# Nanobody design against a carrier domain-containing protein

The target is a carrier domain-containing protein from *Alkalilimnicola ehrlichii*.

Target sequence: MYVAPRNPTEERIAALWQELLNVEKVGVYDNFFQVGGNSLIASRLLYRIHDVFEVELPLSQLFEATTVAAIAEMVEEQILREVDALSEHEAEALVD

Starting nanobody, numbered sequentially like the target: QVQLVESGGGSVQAGGSLRLSCAASGRTIDLMTMAWFRQAPGKERENVAVIAVLVGRTYYAESVKGRFTISRDNAKNTVYLQMNSLKPEDTAVYYCAADTSVIGAGFRRGGFDYWGQGTQVTVSS

The predicted pose of the binder on its target:
């Protein structure tokens, strides 16, 4: 069953899949490898995710988390960890 | 290139509320870090609130916590600052700022690349 992207992260990742796989629609629970993905395209996807989100995901994680929804959760989790680490440092810098 | 336009400033009595808007153009805000700064006469410009737009994580200066809320509306490509329980010491020119990095230099001492022209907020006793 098609489930459309539900948030901006899923929208961006689904758009990357559409470009890389040359498909018209990507549901957030579609399996990357069942809709035409392979290891070469997966490597391109991870490069594009790094380019768009400034997040580096190892290829091994894509083989375990093979859907737009799962990748979006990993991307957002990584961003939240990095923002929280930076904001703790920034809060200390703001105390003058 | 990103352009930022603030609106919603004005005069209000102490205890009142105002909502500032920052409309962005040239790029969607979802992959940006956006912030509000303010500068009172004779003082250095200070960060008031920051949002990592994609994930919605927010941070506030201690002086405004519990009173100010930063939020976003991706459909309107706009960020807001809701200012409640205003005090005379909140009187300042308020600036919208943006960094095109998702995680952004705005969470470090450093620069935002893009700035609005500012909007005056005056809180009278």

All structures and binding effects described here are computed rather than measured.

## 1. Binder positions 59, 106 and 109

The first step mutates tyrosine 59 to asparagine, glycine 106 to alanine and arginine 109 to proline. In CDR2, Tyr59 rests against target Val83 and Ser87 and hydrogen-bonds to Asp84 and Ser87. In CDR3, Gly106 has no stable contact and Arg109 grazes target Glu90.

Predicted binding is essentially preserved, and the starting design remains the current lead. Asn59 only brushes Ser87, and the other two residues stay clear of the target. Tyrosine's contacts seem dispensable here, unless the accompanying mutations compensate.

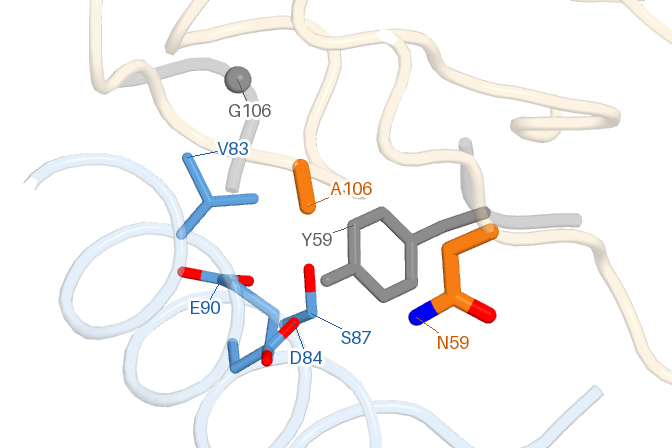
Tyrosine 59 to asparagine and glycine 106 to alanine near target Val83, Asp84, Ser87 and Glu90, with old side chains gray, new ones orange and target residues blue. Only one of the repeated predictions is pictured each time, with dashes for its possible hydrogen bonds; a bond that most other predictions lack is treated as absent in the text.

## 2. Binder positions 30, 31 and 107

This step changes aspartate 30 to lysine, leucine 31 to phenylalanine and phenylalanine 107 to tyrosine. In CDR1, Asp30 forms a salt bridge with target Arg12, while Leu31 touches Arg12 and Phe53. Phe107 lies against target Val83, Leu86 and Ser87.

Versus the current lead, the variant is predicted to bind far worse. No reliable pose emerges. Placing a positive lysine beside Arg12 is a plausible cause, although no mutation is isolated.

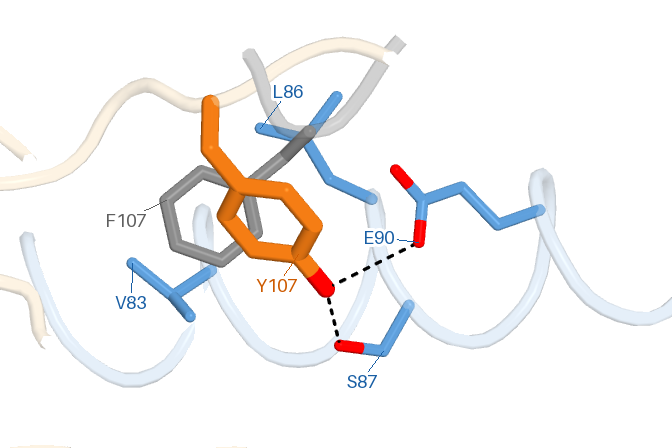
Phenylalanine 107 to tyrosine beside target Val83, Leu86, Ser87 and Glu90.

## 3. Binder positions 58, 106 and 107

The mutations are threonine 58 to alanine, glycine 106 to methionine and phenylalanine 107 to tyrosine. Of the original residues, only Phe107 holds the target, at Val83, Leu86 and Ser87.

The variant's modelled binding far outperforms the current lead, and all three mutations are carried forward. Met106 reaches Val83, Tyr107 leans on Leu86, and Ala58 makes no contact. Binder Asp30 and Val102 also gain packing against target Pro8 and Glu54, respectively. Methionine may supply useful nonpolar surface, but the credit cannot be divided. Tyr107 alone is now an unlikely explanation for step 2.

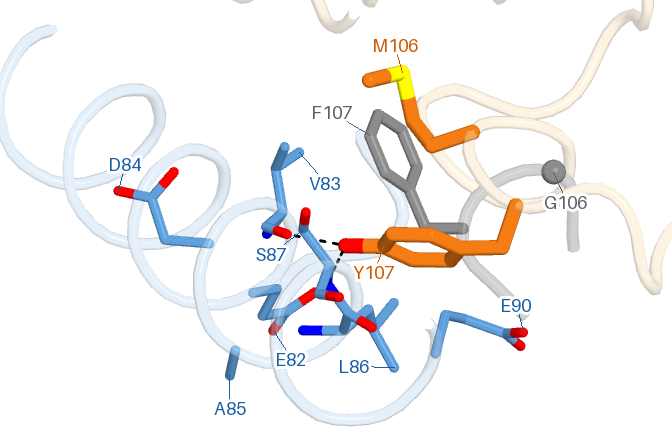
Phenylalanine 107 to tyrosine and glycine 106 to methionine beside target Val83, Leu86, Ser87 and Glu90.

## 4. Binder positions 30, 102 and 110

Next come aspartate 30 to glutamate, valine 102 to serine and glycine 110 to asparagine. Asp30 engages target Pro8 and Arg12. Val102 nestles against target Phe53, Glu54 and Ile79, with a backbone hydrogen bond to Glu54; Gly110 has no steady partner.

Predicted binding is greatly diminished, and the complex cannot be modelled with confidence. Serine may cover the hydrophobic patch poorly, or the longer glutamate may misplace an otherwise suitable charge.

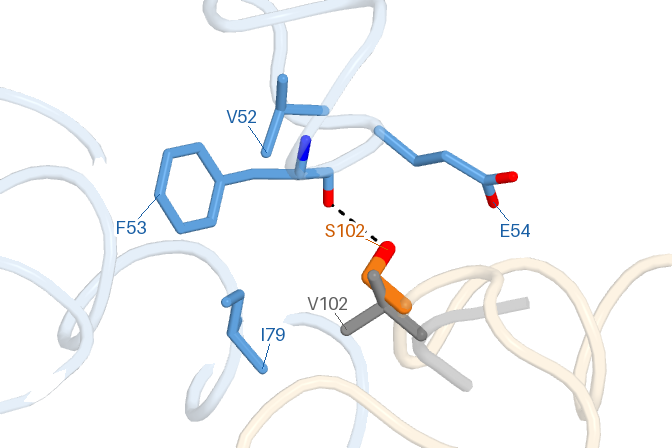
Valine 102 to serine among target Val52, Phe53, Glu54 and Ile79.

## 5. Binder position 105

The single mutation is alanine 105 to glycine, at a CDR3 position without persistent target contact.

Versus the current lead, this variant is predicted to bind better and takes its place. Gly105 makes no steady contact either, so contacts do not explain the gain. Glycine's backbone freedom may help the loop settle.

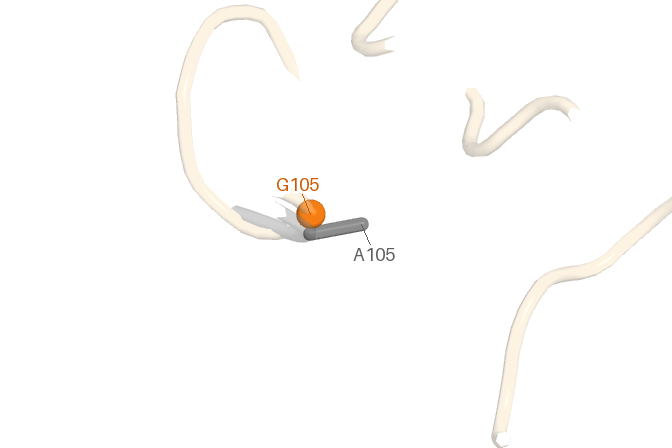
Alanine 105 to glycine, with no target residue close enough to be drawn.

## 6. Binder positions 30, 59 and 107

This step combines aspartate 30 to histidine, tyrosine 59 to leucine and tyrosine 107 to phenylalanine. Asp30 still meets target Pro8 and Arg12. Tyr59 now touches target Val83 and Ala91 and hydrogen-bonds to the Val83 backbone, while Tyr107 contacts target Leu86 and Leu94.

The variant's computed binding underperforms the current lead. His30 touches Pro8 and hydrogen-bonds to target Thr9, Leu59 just reaches Ser87, and Phe107 meets Leu86 and Glu90. Binder Leu54 gains target Glu76, but Arg12 loses its salt bridge and its contacts with binder Thr28 and Leu31. Releasing this arginine may outweigh the gains, though the other mutations could contribute.

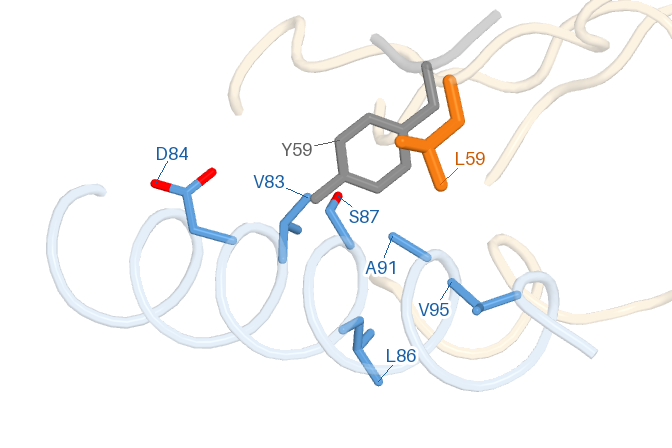
Tyrosine 59 to leucine near target Val83, Asp84, Ser87 and Ala91.

## 7. Binder position 59

Here the mutation is tyrosine 59 to proline, replacing the residue that contacts target Val83 and Ala91.

Predicted binding is sharply diminished. Pro59 retains only a glancing contact with target Ser87. Asparagine gave up similar contacts in step 1 without a net penalty, so proline itself may be responsible: it lacks a backbone NH and could distort the strand at the end of CDR2.

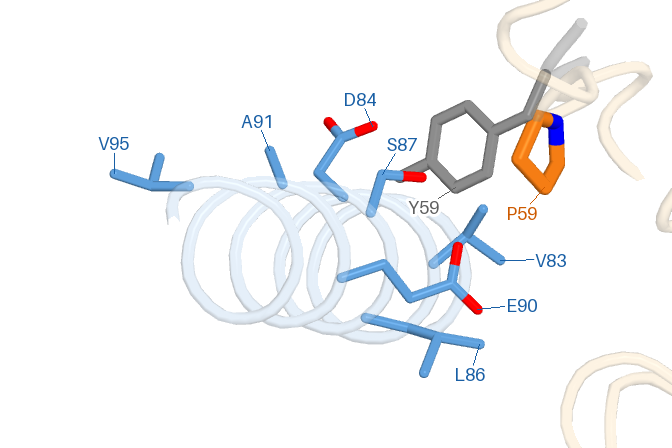
Tyrosine 59 to proline near target Val83, Asp84, Ser87 and Ala91.

## 8. Binder positions 109, 110 and 112

The step mutates arginine 109 to alanine, glycine 110 to serine and phenylalanine 112 to tyrosine. Among these CDR3 residues, only Arg109 contacts the target, at Leu94.

Versus the current lead, the variant is expected to bind better, and all three mutations are retained. None of the new residues holds the target. Elsewhere, binder Leu54 gains target Pro8, Ile103 gains Ile79, and Tyr59 hydrogen-bonds to the Asp84 backbone. Binder Arg57 releases Val83, and Tyr107 releases Leu86. The benefit appears indirect, perhaps through a reshaped CDR3.

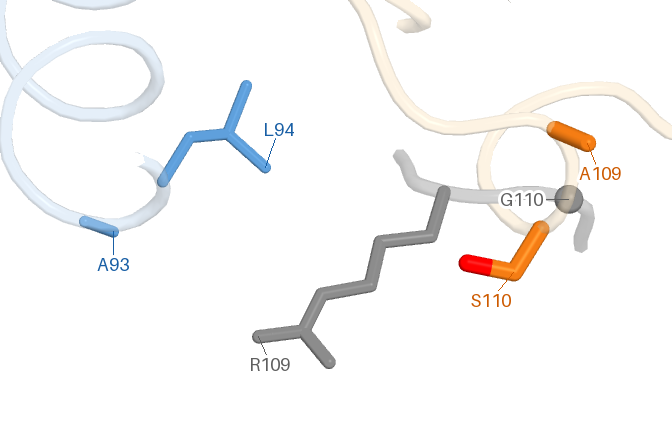
Arginine 109 to alanine and glycine 110 to serine near target Ala93 and Leu94.

## 9. Binder positions 28, 31 and 106

The mutations are threonine 28 to glutamine, leucine 31 to aspartate and methionine 106 to serine. Thr28 hydrogen-bonds to target Arg12, and Leu31 touches Arg12 and Phe53. Met106 now lies along target Leu86, Ser87 and Glu90.

The variant's predicted binding falls far below that of the current lead, with no dependable pose. Two hydrophobic side chains become polar at once, and a charge beside Phe53 may be particularly costly.

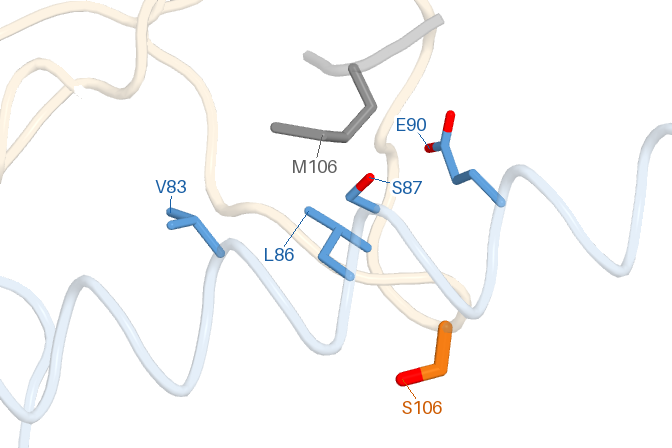
Methionine 106 to serine, overlaid on the earlier pose, with target Val83, Leu86, Ser87 and Glu90.

## 10. Binder position 105

This step changes glycine 105 to arginine, where the glycine just skims target Glu90.

Modelled binding is diminished. Yet Arg105 forms a salt bridge with Glu90, and the backbone of binder Met106 gains a hydrogen bond to the same residue. These contacts do not explain the decline. As step 5 also suggests, glycine's conformational freedom may matter more here than a side chain.

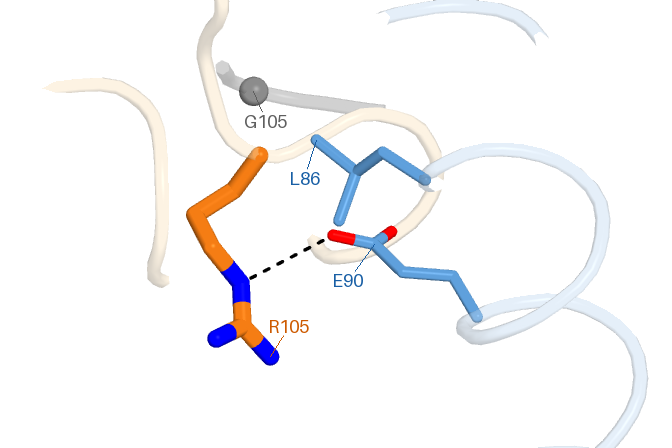
Glycine 105 to arginine beside target Leu86 and Glu90.

## 11. Binder positions 57, 103 and 105

This variant carries arginine 57 to leucine, isoleucine 103 to arginine and glycine 105 to serine. Arg57 touches target Leu80 and forms a salt bridge with Asp84. Ile103 sits against target Ile79, Glu82 and Val83, its backbone hydrogen-bonded to Glu54. Gly105 borders target Glu90.

Versus the current lead, it is predicted to bind much worse, and its placement is uncertain. Removing a charge pair and pushing arginine into a largely nonpolar site are both plausible causes.

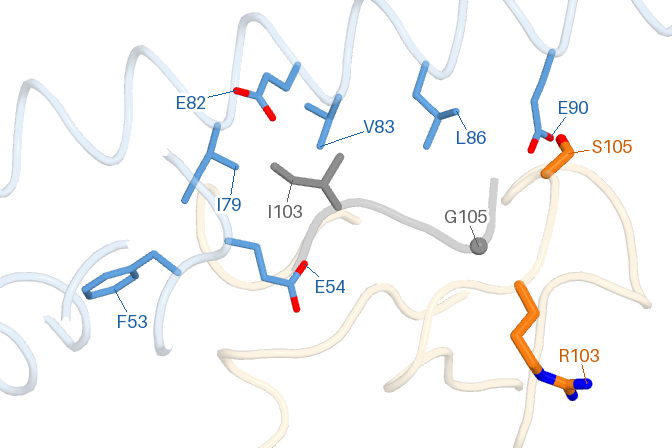
Isoleucine 103 to arginine and glycine 105 to serine, overlaid on the earlier pose, with target Glu54, Ile79, Glu82, Val83 and Glu90.

## 12. Binder positions 57, 59 and 105

The step introduces arginine 57 to glutamate, tyrosine 59 to phenylalanine and glycine 105 to serine. Arg57 and Tyr59 both make polar bonds to target Asp84; Arg57 also touches Leu80, and Tyr59 touches Val83 and Ser87. Gly105 lies near target Glu90.

The variant's computed binding greatly underperforms the current lead, and no convincing complex results. Glutamate probably repels Asp84, while phenylalanine lacks tyrosine's hydroxyl. Ser105, shared with step 11, may also contribute.

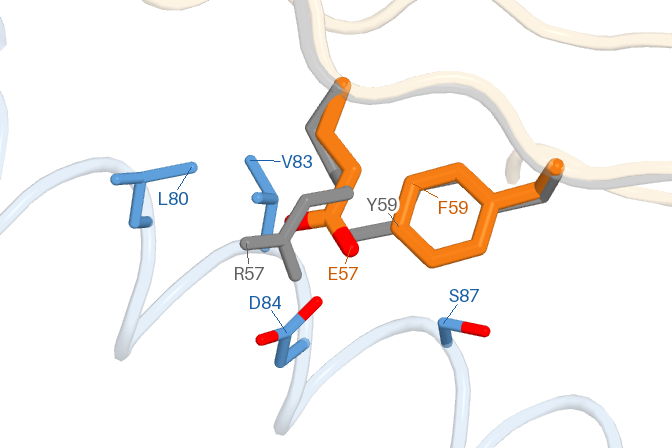
Tyrosine 59 to phenylalanine and arginine 57 to glutamate, overlaid on the earlier pose, with target Leu80, Val83, Asp84 and Ser87.

## 13. Binder position 103

The mutation is isoleucine 103 to tyrosine. Ile103 contacts target Ile79, Glu82 and Val83 and bonds through its backbone to Glu54.

Predicted binding is diminished. Tyr103 keeps those packing partners, adds Glu54 and hydrogen-bonds to its backbone, but binder Val102 loses its own backbone bond to Glu54. The larger ring may nudge the loop out of alignment.

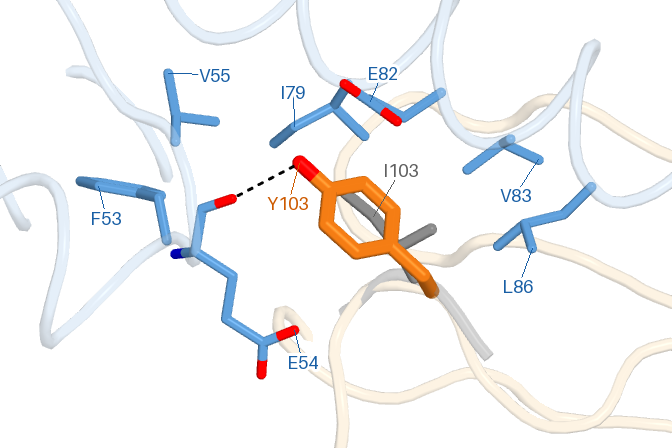
Isoleucine 103 to tyrosine among target Phe53, Glu54, Ile79, Glu82 and Val83.

## 14. Binder positions 30, 31 and 101

This step combines aspartate 30 to tyrosine, leucine 31 to glycine and serine 101 to valine. Asp30 and Leu31 flank target Arg12 and touch Pro8 and Phe53, respectively. Ser101 only grazes target Glu54.

Versus the current lead, the variant is predicted to bind far worse, without a trustworthy pose. The likely reason is that CDR1 loses both its negative charge and its hydrophobic contact.

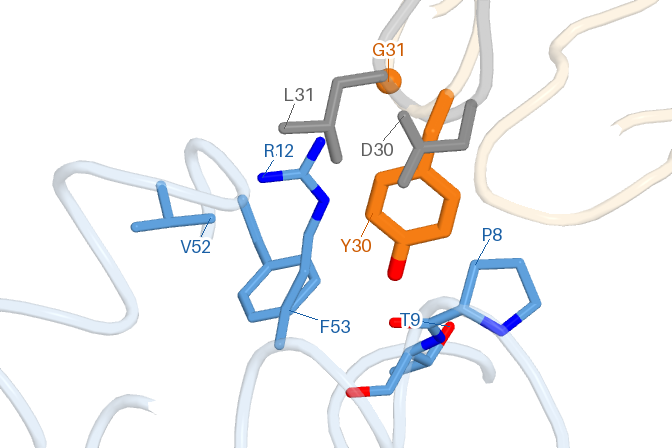
Aspartate 30 to tyrosine and leucine 31 to glycine, overlaid on the earlier pose, with target Pro8, Thr9, Arg12 and Phe53.

## 15. Binder position 30

The mutation aspartate 30 to proline replaces the residue that touches target Pro8 and pairs with Arg12.

The variant's modelled binding falls well short of the current lead. Pro30 rests against Arg12 without a salt bridge. Binder Thr28 loses Arg12, and Leu31 loses both Arg12 and Phe53, although Met106 gains target Val83. As with histidine in step 6, the neighbouring contacts go too, suggesting that aspartate organizes this region. Proline's rigidity may add to the damage.

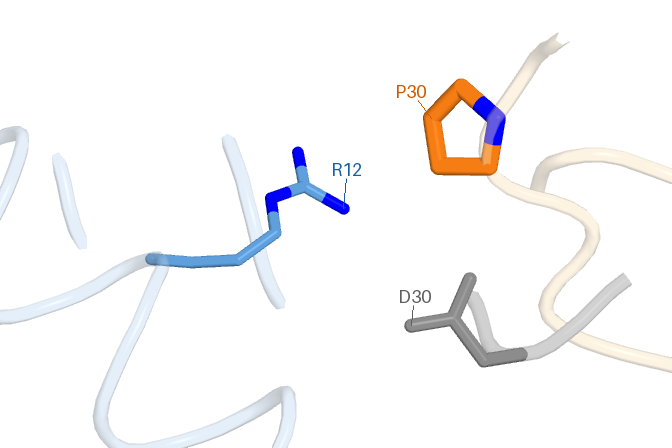
Aspartate 30 to proline beside target Arg12, with the earlier binder overlaid on the new pose.

## 16. Binder position 107

This step mutates tyrosine 107 to asparagine. Tyr107 spans target Ser87, Glu90, Ala91 and Leu94, hydrogen-bonding to Ser87 and, through its backbone, to Glu90.

Predicted binding is diminished. Asn107 keeps only the backbone bond, probably because it is too small to cover the helix as the ring does.

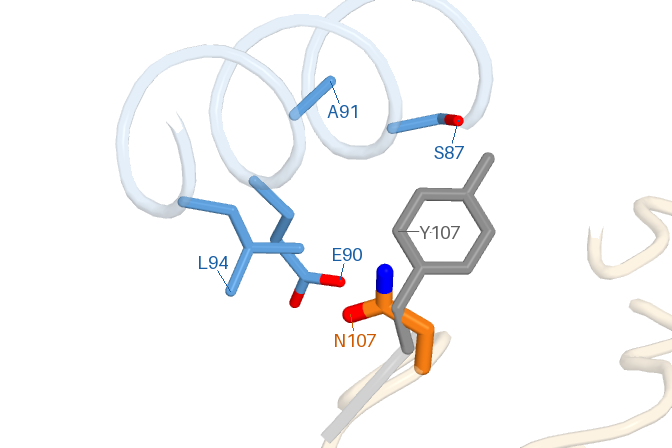
Tyrosine 107 to asparagine beside target Ser87, Glu90, Ala91 and Leu94.

## The resulting design and the target's preferences

The best design comes from step 8 and is predicted to bind far better than the start, with a confidently modelled interface. It carries Ala58, Met106 and Tyr107 from step 3, Gly105 from step 5, and Ala109, Ser110 and Tyr112 from step 8.

Final sequence: QVQLVESGGGSVQAGGSLRLSCAASGRTIDLMTMAWFRQAPGKERENVAVIAVLVGRAYYAESVKGRFTISRDNAKNTVYLQMNSLKPEDTAVYYCAADTSVIGGMYRASGYDYWGQGTQVTVSS

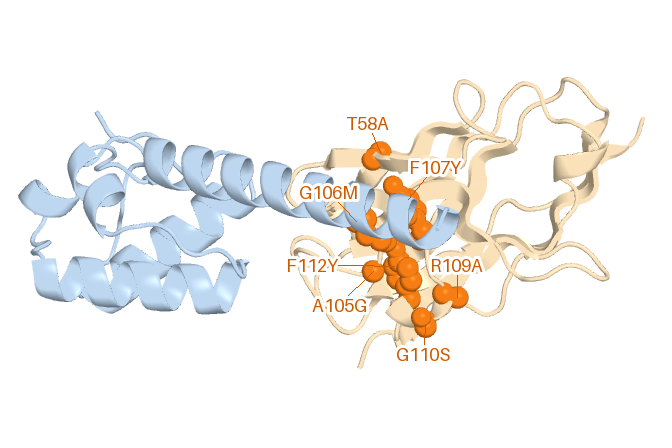
The final complex, with the target pale blue, the binder pale orange and side chains that differ from the start as orange spheres.

The predictions favor a hydrophobic centre bordered by complementary charges. Around target Arg12, they favor binder Asp30, supported by a hydrogen bond from Thr28 and by Leu31, which also covers Phe53. At target Asp84, they favor a positive Arg57 beside Tyr59, although Arg57 is never tested alone and Tyr59 may be replaceable.

Between these sites, aliphatic side chains at binder positions 54, 55, 102 and 103 cover target Pro8, Phe53, Ile79, Leu80 and Val83, with backbone bonds from the last two to Glu54. Along the target helix from Leu86 to Leu94, the models favor a long nonpolar residue at binder position 106 and an aromatic ring at 107, preceded by glycine at 105.

The predictions argue against proline at binder positions 30 and 59, bulky residues at 103 and 105, and a small polar residue at 107. Less directly, they discourage charge reversal at 30 or 57 and polar replacements at 31 or 102. An added salt bridge or hydrogen bond does not by itself ensure better predicted binding.